# Nanobody design against an addiction module antidote protein

The target is an addiction module antidote protein from a Desulfurellaceae bacterium.

Target sequence: MTYCELEVSDGIMKKVKHNEWLREQLKDPGFSAEYLTAAAEDEEPAVFLQALRKVAEAQGMATVAKRAGIPRESLYRVLSAKGNPRWSTLAPVVRATGLKIEVVRVT

Starting nanobody (the binder), numbered sequentially along the chain: QVQLVESGGGLVQAGGSLRLSCAASGRTFFLPYMGWFRQAPGKERDIVAAISAAGKFTYYADSVKGRFTISRDNAKNTVYLQMNSLKPEDTAVYYCNADLPYFGSDSVYNSWGQGTQVTVSS

Structure prediction before any mutation:
């Protein structure tokens, strides 16, 4: 999903494009790293996958898929809400977005 | 299921202040980002301010820079919008938004509340 369209019935309204704002922020590597790190804190694994999908969409799904060495359709499936990718699939996708996973001590 | 609950709107005179709150309920997780949008009658719903999960990155629309401050308290899953030096042009319904990457199979990003009315009289 790239847009959320909202219309008010009482006048002339333009679309509200909040997903475009997020997509622009996700082009910044610092923002994307923080975004994914926050998503990884959720107990639901799909939250991380969907956040990674938004990062990949901001860079271009075709570009990320090529870097990860998988078909674009496979990338969409791997990063879906119902995805359950093996580490051997997920790690190359993270690297393909220009990011890496670090393990840190819980304090 | 996560719901966003806005509060803190009301009627205030120009030059006054209000503090809006947006609390996430129903789950205990860090929201990747949260933001405030506003919609005045006859206008599009526009972004006002946004803050990243750790608070390291913030954004403000030009029209509110220096007057509004966004902050978050992750222990309470709550985002605040401190609005100072309010002007009549700030009159709008203010909506909290969160990027909630997953809400189950297919229904709706449940990322918007009902909104809270802010009215600034001259």

All structures and effects on binding here are computed from a model's assessment of the interface, and none is measured.

1. Y33I/Y102V leaves predicted affinity about the same. In CDR1, Y33 rests against target W21 and L22, whereas isoleucine meets W21, F31 and Y35, so it still has hydrophobic partners. In CDR3, Y102 lies on target E44 and V47, while the shorter valine only grazes Q50. The pose shifts, and binder D99 stops packing on target Y35. Gains and losses may cancel, and the starting design remains the parent sequence.

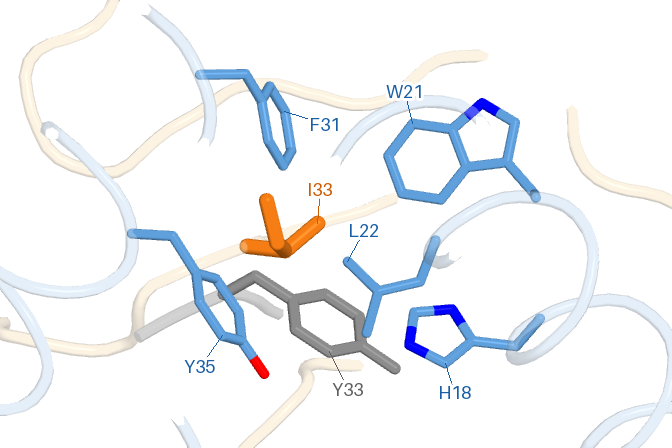
Y33I near target W21, L22, F31 and Y35, with the old side chain in gray, the new one in orange and target residues in blue. Each close-up shows one of several predicted models, with close polar atoms joined by dashes; a bond that most other predictions lack is treated as absent in the text.

2. F57T/Y59G/G104R is predicted to weaken binding and is dropped. In the parent sequence, F57 of CDR2 covers target G30, F31 and E34, Y59 sits against target W21, and G104 of CDR3 has no consistent partner. The model cannot place the variant reliably, so its contacts are unknown. Removing two aromatic rings from a largely nonpolar patch is a plausible cause, though the arginine could also matter.

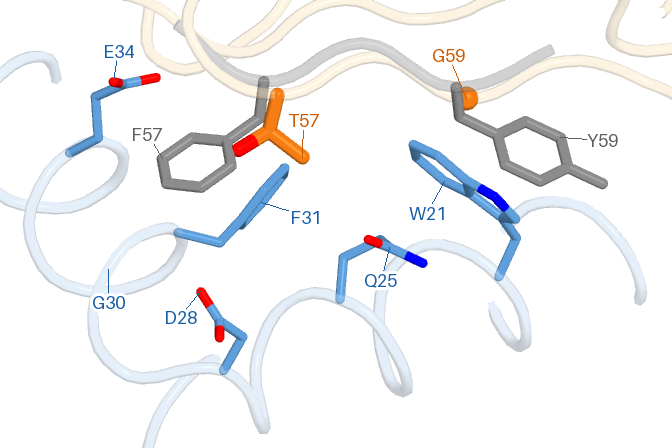
F57T/Y59G with target W21, G30, F31 and E34.

3. G55K/Y109L has a neutral predicted effect and is not kept. Position 55 in CDR2 only brushes target E34 as either glycine or lysine, so the added positive charge finds no salt bridge. Neither residue at CDR3 position 109 holds a lasting contact. The pose moves and binder F103 reaches target E44, but both changed sites appear peripheral.

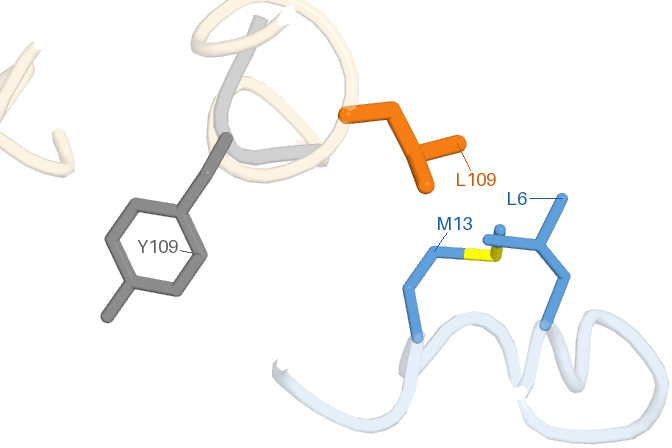
Y109L near target L6 and M13, with the old binder overlaid on the new pose.

4. P32K/P101I is inferior by the score and is discarded. P32 in CDR1 sits on target Y35, and P101 in CDR3 sits on target V47 and Q50. No dependable pose emerges for the variant. Lysine may put a charge on a nonpolar surface, or isoleucine may be too bulky, but the two effects cannot be separated.

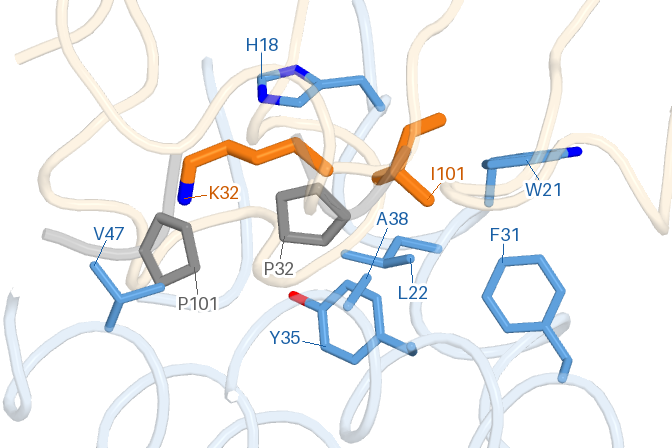
P32K/P101I near target Y35, A38 and V47, with the variant overlaid on the earlier design's pose.

5. With F30R, predicted affinity is essentially unchanged. The CDR1 phenylalanine leans on target E41, while arginine forms a salt bridge with that glutamate and packs against target A38. As the pose shifts, however, binder R27 loses its salt bridge to target D42. Trading one ion pair for another may explain the tie, and F30 stays.

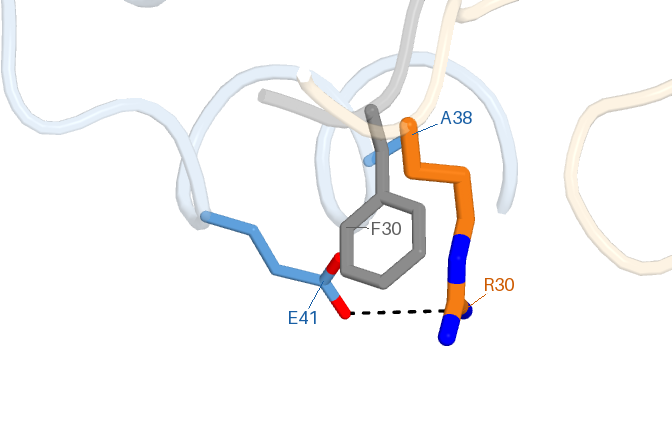
F30R beside target A38 and E41.

6. P32L/D99E/D106G is predicted to strengthen binding and becomes the parent sequence. Where proline meets only target Y35, L32 also covers A38 and A39, small nonpolar residues that suit an aliphatic side chain. In CDR3, E99 preserves the aspartate's hydrogen bond and packing with target Y35 and its salt bridge to K54. D106 has no regular partner, whereas glycine lightly approaches target E44, A46, V47 and Q50, perhaps helped by losing a charge near that glutamate. In the shifted pose, binder framework E44 gains a salt bridge to target K17, and binder S52 and A53 pack on target E34, while binder F29 leaves target D42. No single change can be given the credit.

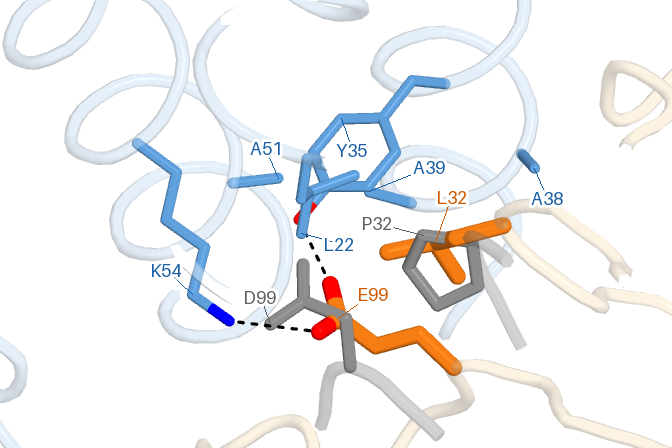
P32L/D99E with target Y35, A38, A39 and K54.

7. Predicted affinity decreases sharply with L32W/F57I, so the parent sequence stands. L32 fits against target Y35, A38 and A39, and F57 now contacts target G30 and E34. The variant's placement is too uncertain to give new contacts. Tryptophan may overfill the space that leucine occupies, although the isoleucine cannot be ruled out.

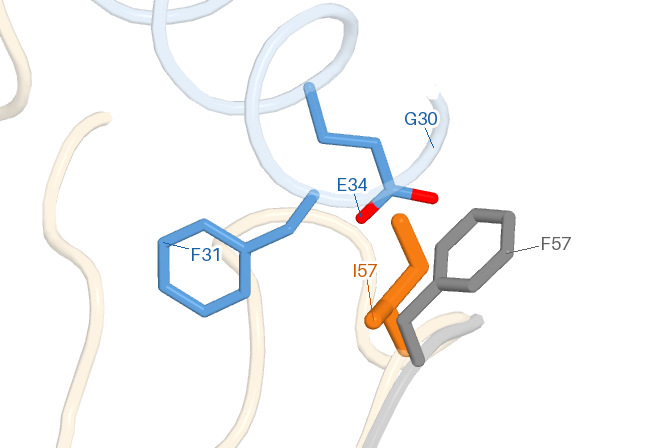
F57I near target G30, F31 and E34, with the variant overlaid on the earlier design's pose.

8. F57V/P101A is superior by the score, and both changes are carried forward. Valine lies on target G30 and F31, where phenylalanine lies on G30 and E34, so a ring is evidently not required at position 57. A101 keeps the proline's contact with target V47 but gives up D42. Binder F30 gains packing on target A39, D42 and V47. The smaller side chains may let CDR1 settle closer, though their contributions are not isolated.

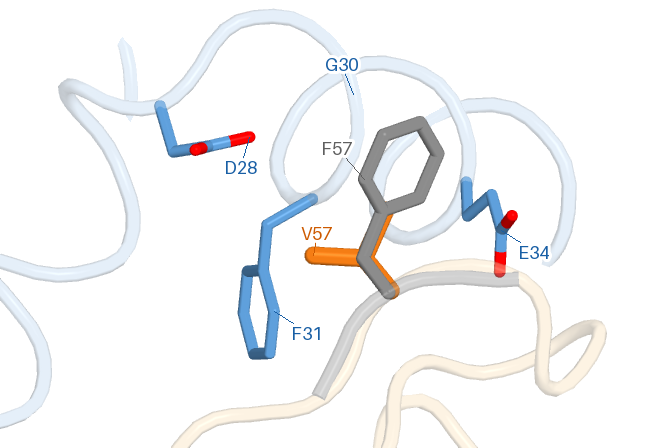
F57V with target G30, F31 and E34.

9. S105N makes no appreciable difference to predicted binding and is left out. Serine and asparagine at this CDR3 position both just skim target D42. Exchanging one small polar residue for another at the rim seems to give the target nothing new.

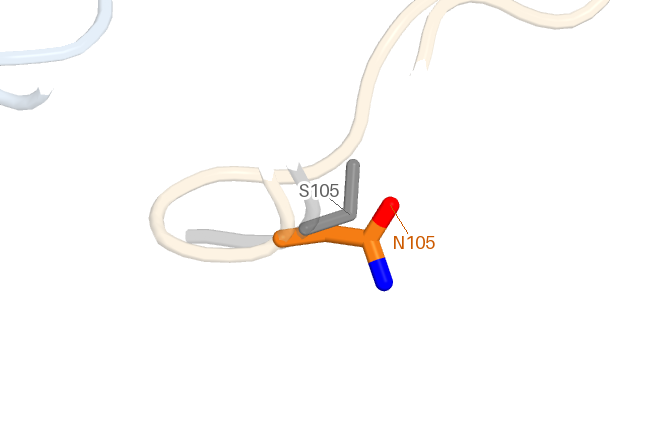
S105N, with no target residue close enough to be drawn.

10. The predicted effect of A53Y is negative, and alanine is retained. Both residues at this CDR2 position pack on target E34 and hydrogen bond to it through the backbone. Tyrosine also reaches target A38 and E41, with a hydrogen bond to E41. Elsewhere, binder N110 gains packing on target H18, and binder R45 moves away from the like charge of target K14. However, binder D46 loses its salt bridge to target K17, and binder A54 comes off E34. The large ring may disturb the wider fit by more than its local contacts repay.

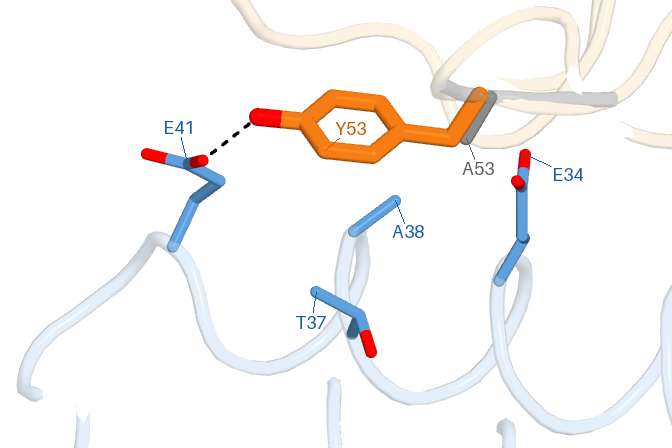
A53Y with target E34, A38 and E41.

11. N97L/A101V is predicted to weaken binding and is not adopted. N97 in CDR3 hydrogen bonds to target H18, while leucine can only pack against it. V101 adds target D42 to the alanine's contact with V47. Meanwhile, binder F30 loses target V47, binder F37 loses target W21, and binder F103 moves from target E41 to E43. Either the missing hydrogen bond or crowding by valine could be responsible.

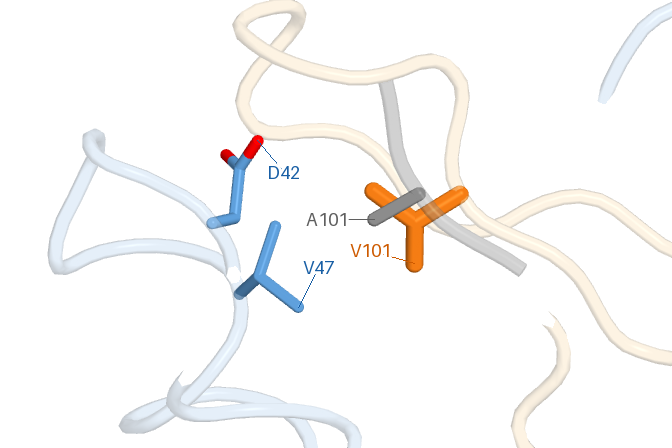
A101V beside target D42 and V47.

12. Predicted affinity increases with S52T, which enters the parent sequence. Serine in CDR2 packs on target F31 and E34 and hydrogen bonds to E34, and threonine keeps only the packing. Binder A53 also loses its contacts with E34, and binder F37 loses target W21. The extra methyl group may fit well beside F31, but the contacts alone do not explain the gain.

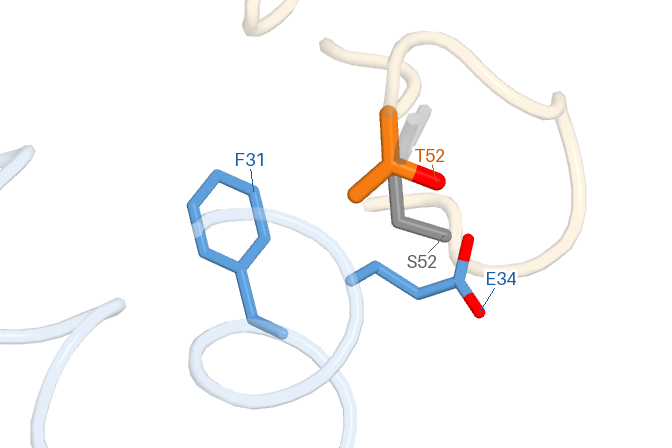
S52T next to target F31 and E34.

13. N97K/G106D/N110D is far inferior by the score and is set aside. Position 97 now makes only glancing contact with target H18, as asparagine or lysine. D106 retains the glycine's backbone hydrogen bond to target Q50. N110 in CDR3 packs on and hydrogen bonds to target H18, whereas aspartate hardly reaches it. In the binder framework, W112 gains target M13, but E44 loses M13 and R45 loses its packing on target K14. Three new charges without salt bridges to the target may be costly to shield from water.

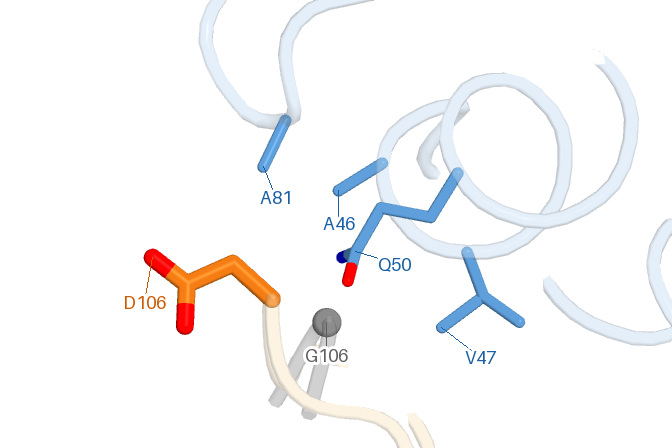
G106D near target A46, V47 and Q50.

14. K56G/E99H/N110D has a strongly negative predicted effect and is rejected. Glycine removes the packing of CDR2 K56 on target E34. H99 rests on target W21, giving up the glutamate's contacts with Y35 and salt bridge to K54. D110 still packs on target H18 but lacks the hydrogen bond. The pose shifts, parting binder E44 from target M13, G106 from target Q50 and V108 from target V47. Losing several polar anchors at once probably accounts for the drop.

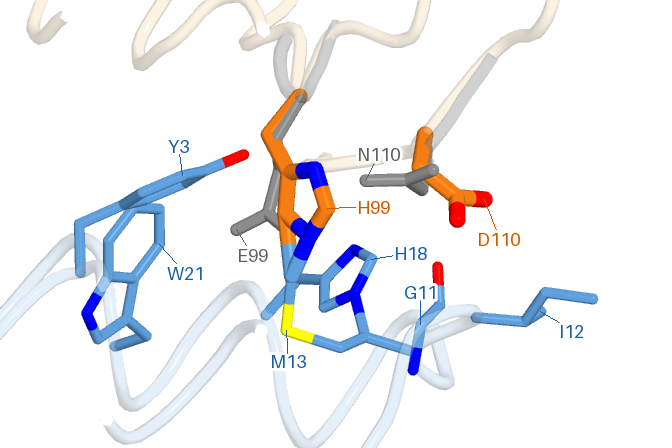
E99H/N110D near target H18 and W21, with the old binder overlaid on the new pose.

15. L32F/E99L/F103H is predicted to weaken binding greatly, and the parent sequence is kept. F32 adds target A38 to the leucine's contacts with Y35 and A39. L99 still packs on target Y35 but can form neither the hydrogen bond nor the salt bridge to K54. In CDR3, F103 lies on target E41 and D42, which histidine scarcely contacts. In the altered pose, binder T52 gains a hydrogen bond to target E34, but binder F30 loses target A39 and V47, and binder Y33 loses target Y35. As in round 14, the loss of E99 is a likely contributor, though it is not tested alone.

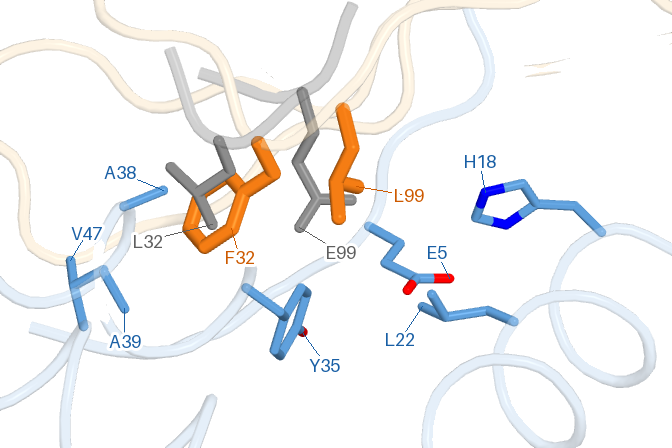
L32F/E99L with target Y35, A38 and A39.

16. N110D on its own decreases predicted affinity and is not carried forward. Asparagine's hydrogen bond and packing with target H18 give way to a faint contact. The amide can donate a hydrogen bond and the carboxylate cannot, which may be why the histidine favors it. The drop is smaller than in rounds 13 and 14, suggesting that the other changes there add to the damage.

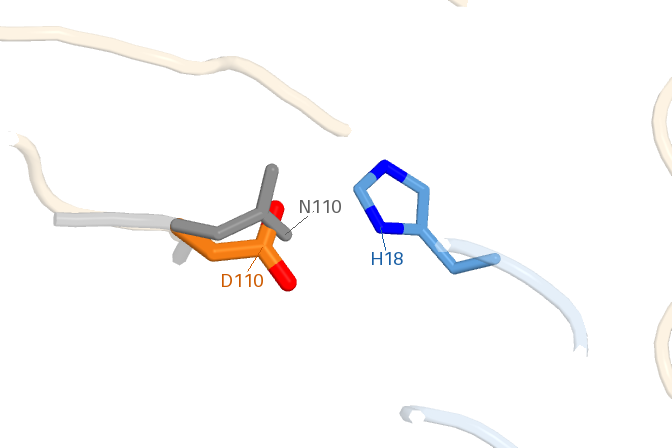
N110D beside target H18.

17. Y102H is level with the parent sequence by the score, so tyrosine stays. By now this CDR3 position makes only marginal contact with target D42 as either residue, which probably explains the indifference.

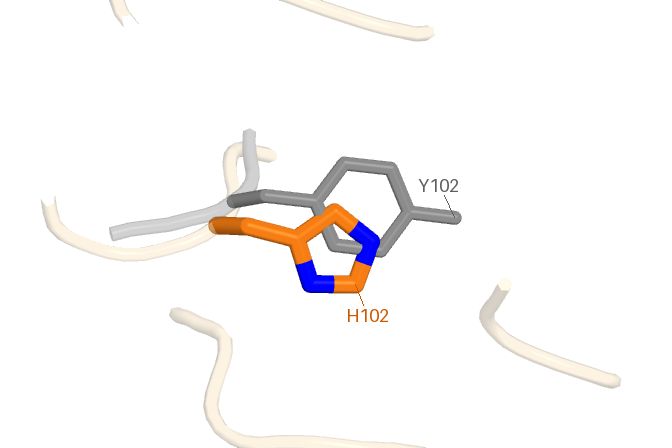
Y102H, with no target residue near enough to be shown.

The best design is the one from round 12, carrying P32L/S52T/F57V/D99E/P101A/D106G. It is far superior to the start by the score, and its interface is predicted with confidence.

Final sequence: QVQLVESGGGLVQAGGSLRLSCAASGRTFFLLYMGWFRQAPGKERDIVAAITAAGKVTYYADSVKGRFTISRDNAKNTVYLQMNSLKPEDTAVYYCNAELAYFGSGSVYNSWGQGTQVTVSS

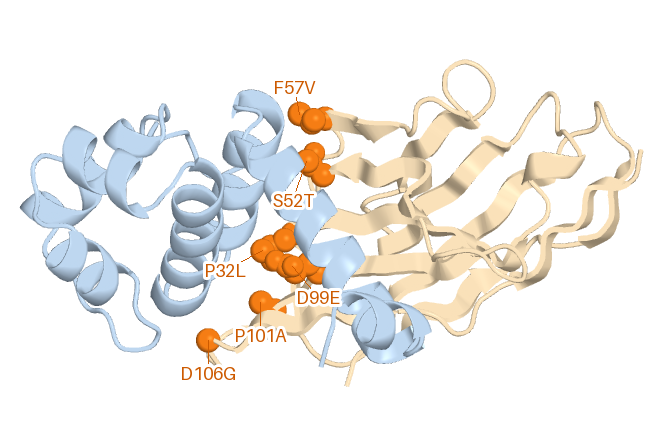
The final complex, with the target in pale blue, the binder in pale orange and side chains that differ from the start as orange spheres.

Against this target, the predictions favor nonpolar cover for its helical surface. Binder Y33, I47, A50 and Y59 surround target W21, and threonine at 52 and valine at 57 meet target F31. Binder F30 and L32 cover the stretch from target Y35 to D42, while F30, A101 and V108 share target V47. Moderate size appears to suit binder position 32, and small size positions 53 and 101, although only position 53 is tested alone.

The favored polar anchors are an acid at binder 99 for target Y35 and K54, and asparagine at 110 for target H18. Binder framework E44 and D46 pair with target K17, and the backbones of binder G104 and G106 bond to target D42 and Q50. The predictions argue against aspartate at 110 and tyrosine at 53 and, less certainly, against an aromatic or lysine at 32, losing the acid at 99, or stripping positions 57 and 59 together. Binder positions 55, 102, 105 and 109 tolerate the changes tried, with no predicted gain.